# Designing a minibinder against a cucurbit phloem protein

The starting design was a 64-residue minibinder that laid its first and fifth strands against an aromatic surface of Protein PHLOEM PROTEIN 2-LIKE A9-like, from Cucurbitaceae.

Target: MVGFFYSSPHFNGNPKAIEKAKNQKVIIYPKGFTITWGNDKRYWRFPRQSRNLKESSAAAELLQVSWLEVTCWTDNVEIGKSYKVGFNVSMTAAAFGWKGCEVYIMAKIGKAGKFVYKKMCLDGKASDGQTKFNMPEDNLIITVKPPSTSPGDNRLYFGMYEVWSGKWKGGLKIHHAFVEKVGN

Starting design: MRRVAIALEPGSPFEVTERDGEEYAFFEVDGVEVDAPLSEAIRKAEQLAQQHGLELRIIEFDED

Backbone model:
């Protein structure tokens, strides 16, 4: 009952905010992200809403947080295949708090799967509000294997995490997430 | 090595430290301070989350 006094503080993405591009690439737009405390306008901002769930010009903008958690999932993967996952982002002129701060990109197959991960530091990236780049730069590759304990759960989950440092950070725009089949 | 992060309020994770091979968590909610072994701190956080209508967030994974 107490929770009915508040809107959920978390932004829960619409799974239909997804586009299957050519070359077996899946694009997940910001309206499809799950963002911890993403409905709190002190911390996150979305551009003015349009009716188009797949509008690529809309970014999820991090104003400031100490707990950075943005997650996505897709069922559009095949057992035995490998995928590159990540986020396309830019840093704004207001970027701060990233020095000495490692951001993890983590992925797993199934809810009970183990994470694979890459980490990177955003300090030193162009913060001109215009230069887009992918996280992680070193490509995070995950191979879809059957879960060891739960057959049939082959959903790919992945996300961007910085939840350990306690540091306030912001000035990040997230334009889309991607899942791209690699190799043959 | 297991990495654990915990938060009960928006924007404020628990401080998790290690003392003599045991993990401890420190946090404060509504003036109540907790500084306790991790399992006890999680139980207290669950109680406080229920009492205040908050959502407890926990991220764990094994880092190589």
């Amino acid at each position: 009952m107490v929770g009915f006094f508040y809107s959920s503080p978390h932004f829960n993405g619409n799974p239909k905010a997804i586009e299957k591009a050519k070359n077996q690439k899946v694009i997940i737009y910001p309206k499809g992200f799950t963002i911890t405390w993403g409905n709190d306008k002190r911390y996150w901002r979305f551009p003015r809403q349009s009716r188009n769930l797949k509008e690529s010009s809309a970014a999820a903008e991090l104003l400031q947080v100490s707990w950075l958690e943005v997650t996505c999932w897709t069922d559009n993967v095949e057992i035995g295949k490998s995928y590159k996952v990540g986020f396309n982002v830019s840093m704004t002129a207001a970027a701060f708090g990233w020095k000495g701060c490692e951001v993890y990109i983590m992925a797993k197959i199934g809810k009970a799967g183990k994470f694979v991960y890459k980490k990177m530091c955003l300090d030193g990236k162009a913060s001109d509000g215009q230069t887009k780049f992918n996280m992680p730069e070193d490509n995070l590759i995950i191979t879809v294997k059957p879960p060891s304990t739960s057959p049939g759960d082959n959903r790919l989950y992945f996300g961007m995490y910085e939840v350990w440092s306690g540091k306030w950070k912001g000035g990040l725009k997230i334009h889309h997430a991607f899942v791209e089949k690699v190799g043959n | 090595m297991r990495r654990v992060a915990i938060a009960l309020e928006p924007g404020s994770p628990f401080e998790v430290t290690e003392r003599d091979g045991e993990e401890y968590a420190f946090f404060e909610v509504d003036g109540v301070e907790v500084d306790a072994p991790l399992s006890e701190a999680i139980r207290k956080a669950e109680q406080l989350a229920q009492q205040h209508g908050l959502e407890l967030r926990i991220i764990e994974f094994d880092e190589d």

The binder's Ala5, Ala7 and Ile59 gathered around the target's Trp67, while Phe61 rested against Tyr104, Met106, Phe115, Tyr117 and Trp164. Binder Arg57 and Glu63 formed salt bridges with target Glu69 and Lys119, and a loop carrying Pro10 reached toward target Trp37 and Tyr43. All structures and outcomes here were computed, and none was measured.

1. Glu55Asp gave a better predicted binder and became the baseline. This loop residue kept its hydrogen bond to the target's His10 and now also packed against it, so the shorter acid may have fitted more snugly. Elsewhere, binder Pro10 took over from Gly11 and Ser12 in making a backbone hydrogen bond to target Ser66.

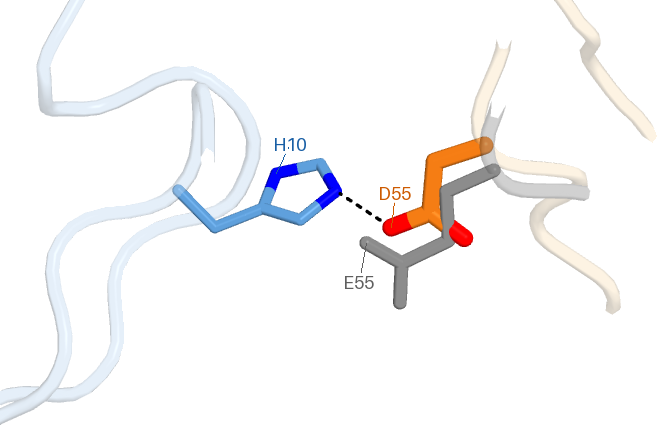
Glu55Asp beside target His10, with the old side chain gray, the new one orange and target residues blue. Here and below, any dashes link polar atoms that lie close in one sampled model; a bond that most other predictions lack is treated as absent in the text.

2. Ile59Gln was predicted to diminish binding and was dropped. On the fifth strand, glutamine still touched the target's Trp67, Tyr161 and Val163, though no longer Glu69. A polar amide probably suited these largely hydrophobic neighbors less well than isoleucine did.

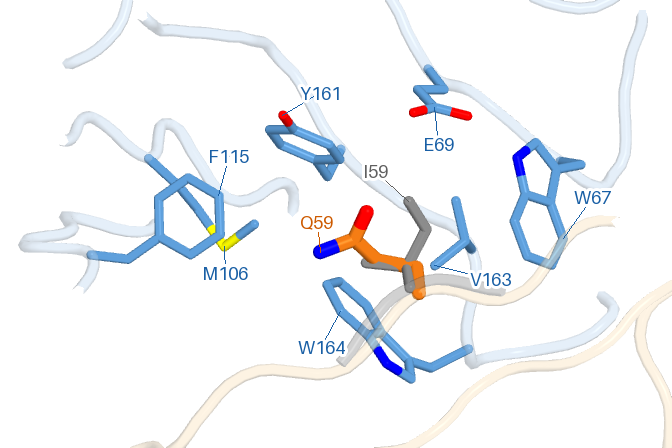
Ile59Gln among target Trp67, Tyr161 and Val163.

3. Gly11Leu brought a large predicted loss, and the baseline stood. The loop glycine had only grazed target Ser66 and Trp168, yet with leucine no reliable pose emerged. The turn may need glycine's backbone freedom, or may lack room for a side chain.

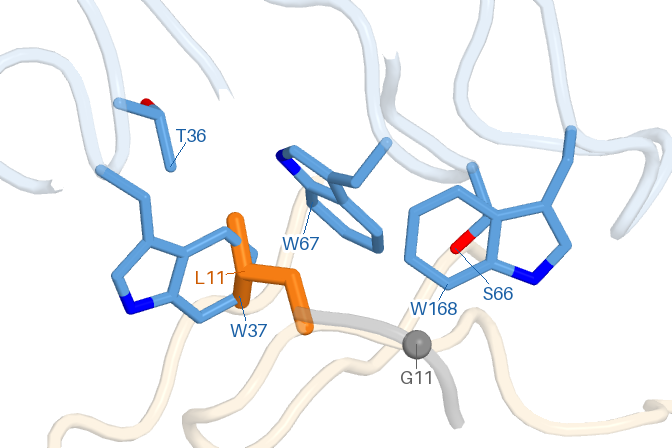
Gly11Leu laid onto the earlier design's pose, near target Ser66 and Trp168.

4. Arg3Lys, Pro10Glu and Pro13Asp together were predicted to be tolerated, without displacing the baseline. Lys3, on the first strand, kept arginine's packing against target Tyr104 and Trp164 but lost the hydrogen bond to Tyr104. In the loop, Glu10 hydrogen-bonded to target Ser66 and the Trp67 backbone, and Asp13 also bonded to Ser66. The cost of stripping water from two acids may have offset these new bonds.

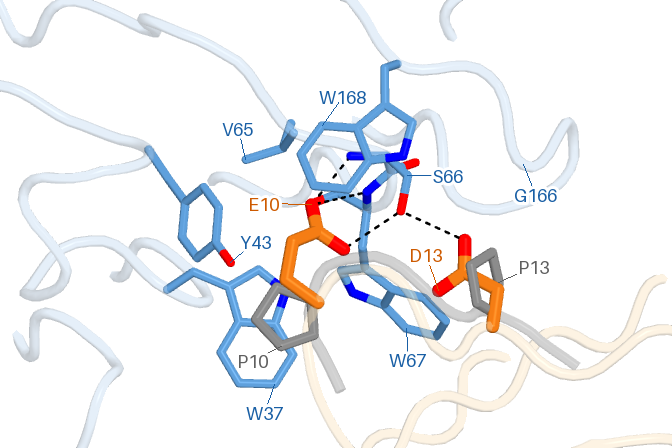
Pro10Glu and Pro13Asp near target Trp37, Tyr43, Ser66 and Trp67.

5. With Ala5Phe, Asp55Gly and Arg57Ala, the modelled interaction got much weaker, and the design was discarded. It had no dependable pose. The replacements put a large ring where alanine had met target Trp67, Val163 and Trp164, removed the acid beside target His10, and deleted the arginine that paired with Glu69. Any of these could have contributed.

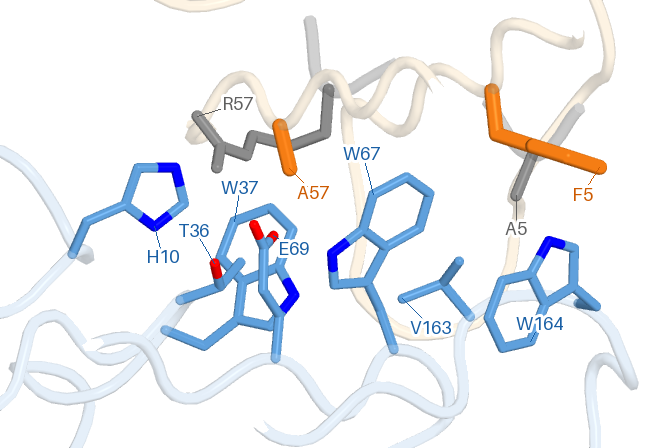
Arg57Ala and Ala5Phe with target Trp37, Trp67, Glu69 and Trp164.

6. Ala5Arg, Pro10Arg and Asp64Asn made a far poorer predicted binder, which was not kept. The model could not place it with confidence. Two long, charged side chains replaced compact ones that had lain against target aromatics, a plausible source of trouble. The terminal Asp64 had bonded to target Tyr117 through its backbone, which asparagine could in principle also do.

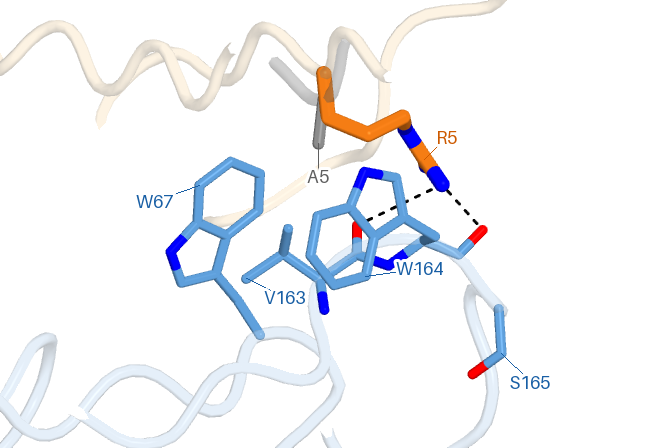
Ala5Arg beside target Trp67, Val163 and Trp164.

7. Pro10His was predicted to be damaging, so proline stayed. The binder's new histidine still packed against target Trp37 and Tyr43, but the backbone hydrogen bond to Ser66 disappeared, and extra contacts from binder Pro13 did not compensate. The loop may have settled less favorably around histidine.

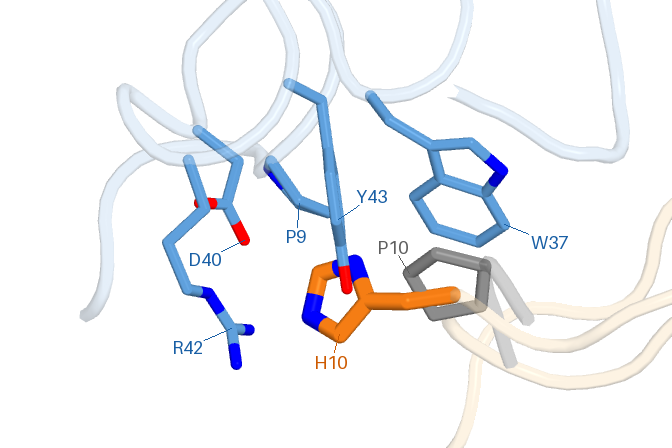
Pro10His near target Trp37 and Tyr43.

8. Ala5Ile, Leu8Phe and Phe61Ile produced a predicted loss and were set aside. Ile5 no longer touched target Val163, and Phe8, in the loop, found no stable partner. Ile61 kept target Met106, Phe115 and Tyr117 but lost Tyr104 and Trp164. A smaller side chain probably spanned this aromatic patch less well, although the three effects could not be separated.

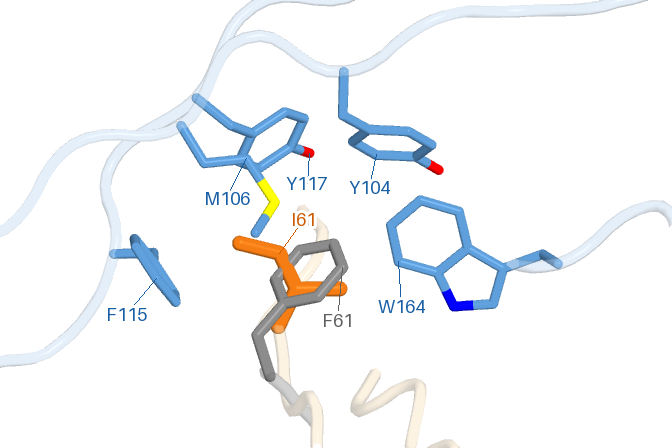
Phe61Ile against target Tyr104, Met106, Phe115, Tyr117 and Trp164.

9. Ala5Ser weakened the modelled interaction, leaving the baseline unchanged. Serine retained alanine's contacts with target Trp67, Val163 and Trp164, and even added a hydrogen bond to the Val163 backbone. That bond apparently did not repay the cost of tucking a hydroxyl between hydrophobic residues.

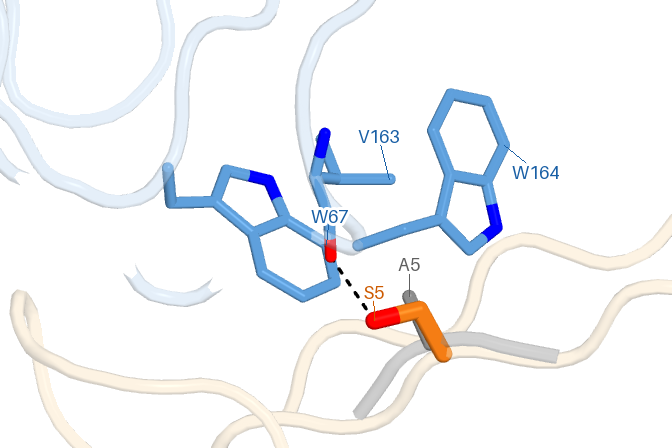
Ala5Ser among target Trp67, Val163 and Trp164.

10. Arg3Lys, Pro13Tyr and Val29Phe were predicted to boost binding, and all three entered the baseline. Lys3 again packed against target Tyr104 and Trp164 without a hydrogen bond. Tyr13 lay against target Ser165 and Gly166, where proline had made only glancing contact, while Phe29, on the third strand, had no lasting contact with the target. Tyrosine's broader surface could explain the gain, but it was never tested alone.

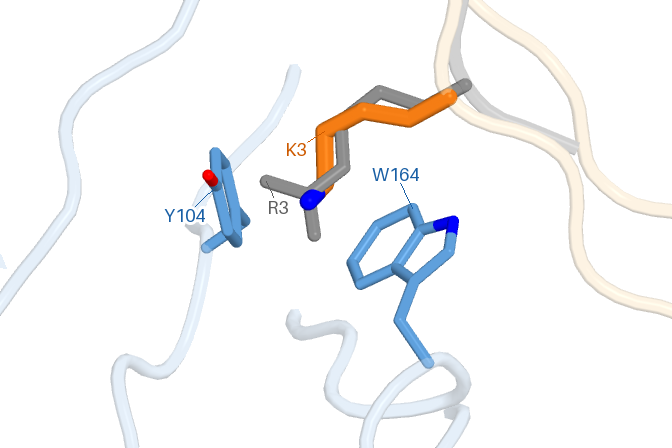
Arg3Lys beside target Tyr104 and Trp164.

11. Ala5Phe, Phe61Val and Glu63Met were predicted to be severely damaging and were rejected. No credible pose remained. Phenylalanine may have crowded position 5, and valine offered much less surface at position 61. Methionine could replace neither Glu63's salt bridge to target Lys119 nor its hydrogen bond to Tyr104.

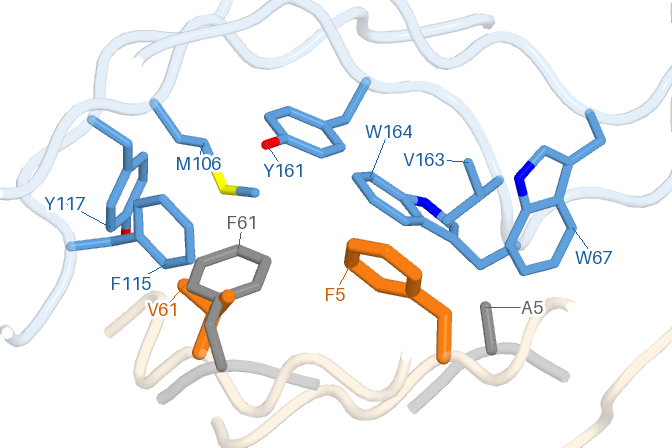
Phe61Val and Ala5Phe with target Trp67, Phe115, Tyr117 and Trp164.

12. Glu60Val left predicted binding essentially unchanged and was not adopted here. Although it lay on the fifth strand between two interface residues, the glutamate had merely brushed target Phe115, and valine made no consistent contact. Neighboring side chains on a strand point opposite ways, which probably explains the indifference.

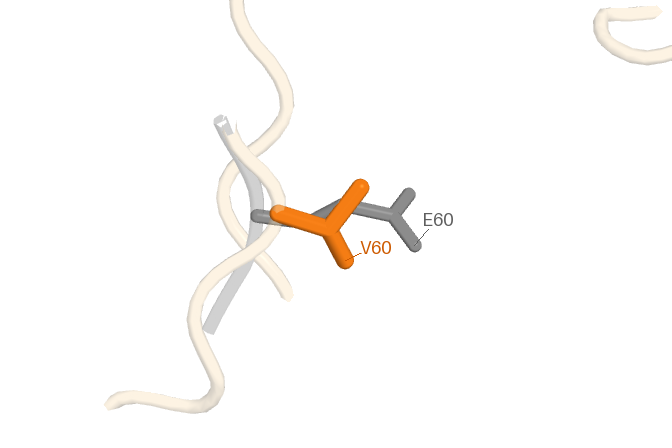
Glu60Val, with no target residue close enough to be drawn.

13. Val4Ile, Ser39Glu and Glu60Val together were predicted to be advantageous and formed the new baseline. Ile4, like the valine before it, only skimmed target Trp164, while Glu39 on the helix and Val60 had no regular target partners. The contacts did not explain the gain. Since Glu60Val alone had been neutral, the other replacements or the combination presumably mattered, perhaps by steadying the binder's fold.

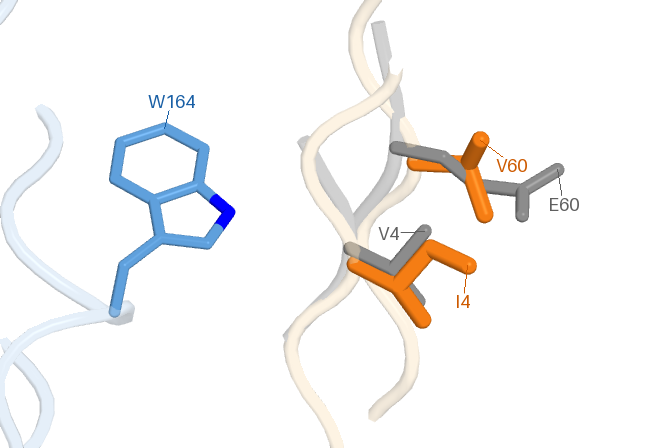
Val4Ile and Glu60Val, with target Trp164.

14. Glu46Lys made no real difference to predicted binding and was not carried forward. Neither side chain at this helix position engaged the target, consistent with a charge reversal having little effect.

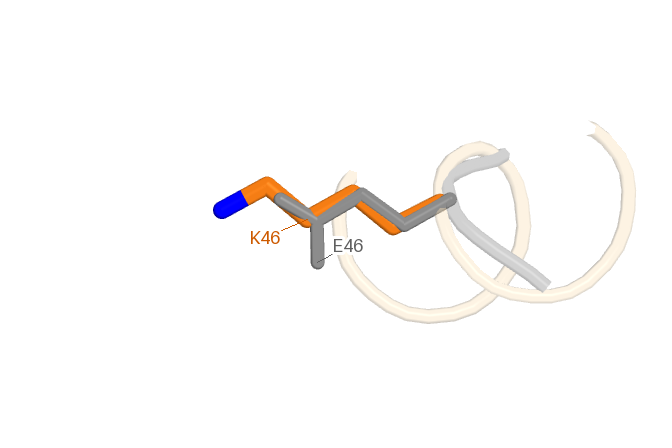
Glu46Lys, with no target residue near enough to show.

15. Lys3Arg, Asp55Gly and Phe61Leu gave a poorer predicted binder, and the baseline held. Arg3 regained its hydrogen bond to target Tyr104 but stopped packing against it, and Gly55 bonded to target His10 through its backbone. Leu61 touched all the same residues as phenylalanine. Losing the aromatic ring or the acid may have lowered the quality of contacts that looked similar.

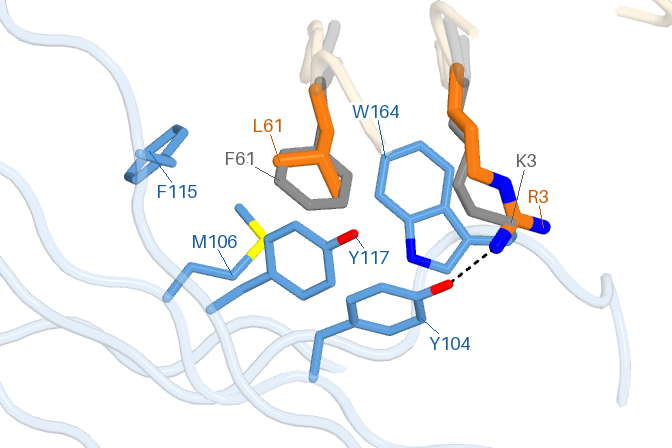
Phe61Leu and Lys3Arg near target Tyr104, Phe115, Tyr117 and Trp164.

The best overall was design 13, a far better predicted binder than the start, with a confidently modelled interface. It carried Arg3Lys, Val4Ile, Pro13Tyr, Val29Phe, Ser39Glu, Glu55Asp and Glu60Val.

Final design: MRKIAIALEPGSYFEVTERDGEEYAFFEFDGVEVDAPLEEAIRKAEQLAQQHGLDLRIIVFDED

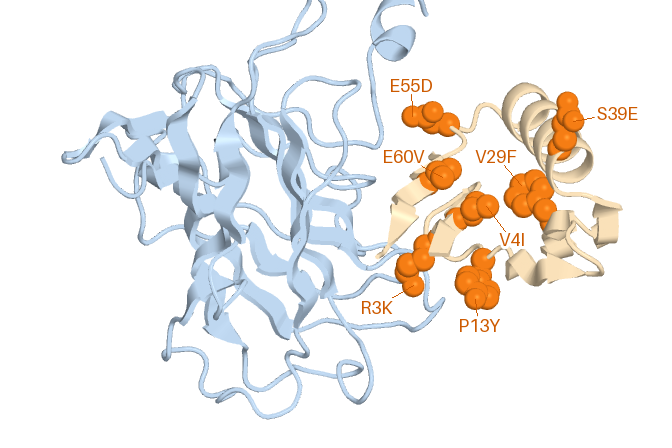
The whole final complex, with the target pale blue, the binder pale orange and side chains that differ from the start as orange spheres.

For this target, the predictions favor a hydrophobic center on the binder: small, nonpolar Ala5 and aliphatic Ile59 against target Trp67 and Val163, with Ala7 alongside and aromatic Phe61 across the patch that includes Tyr104, Tyr117 and Trp164. In the binder's loop, they favor keeping Pro10 and Gly11. Tyr13, which in the final model also hydrogen-bonded to the target's Trp164 backbone, and Lys3 were favored only as part of a group.

Around the edge, the predictions favor Asp55 beside target His10. Binder Arg57 and Glu63 kept their salt bridges to Glu69 and Lys119 and seem worth retaining, though neither was replaced alone. The models argue against polar residues at binder positions 5 and 59, histidine at 10 and leucine at 11. Less directly, they discourage bulk at 5 and smaller side chains at 61.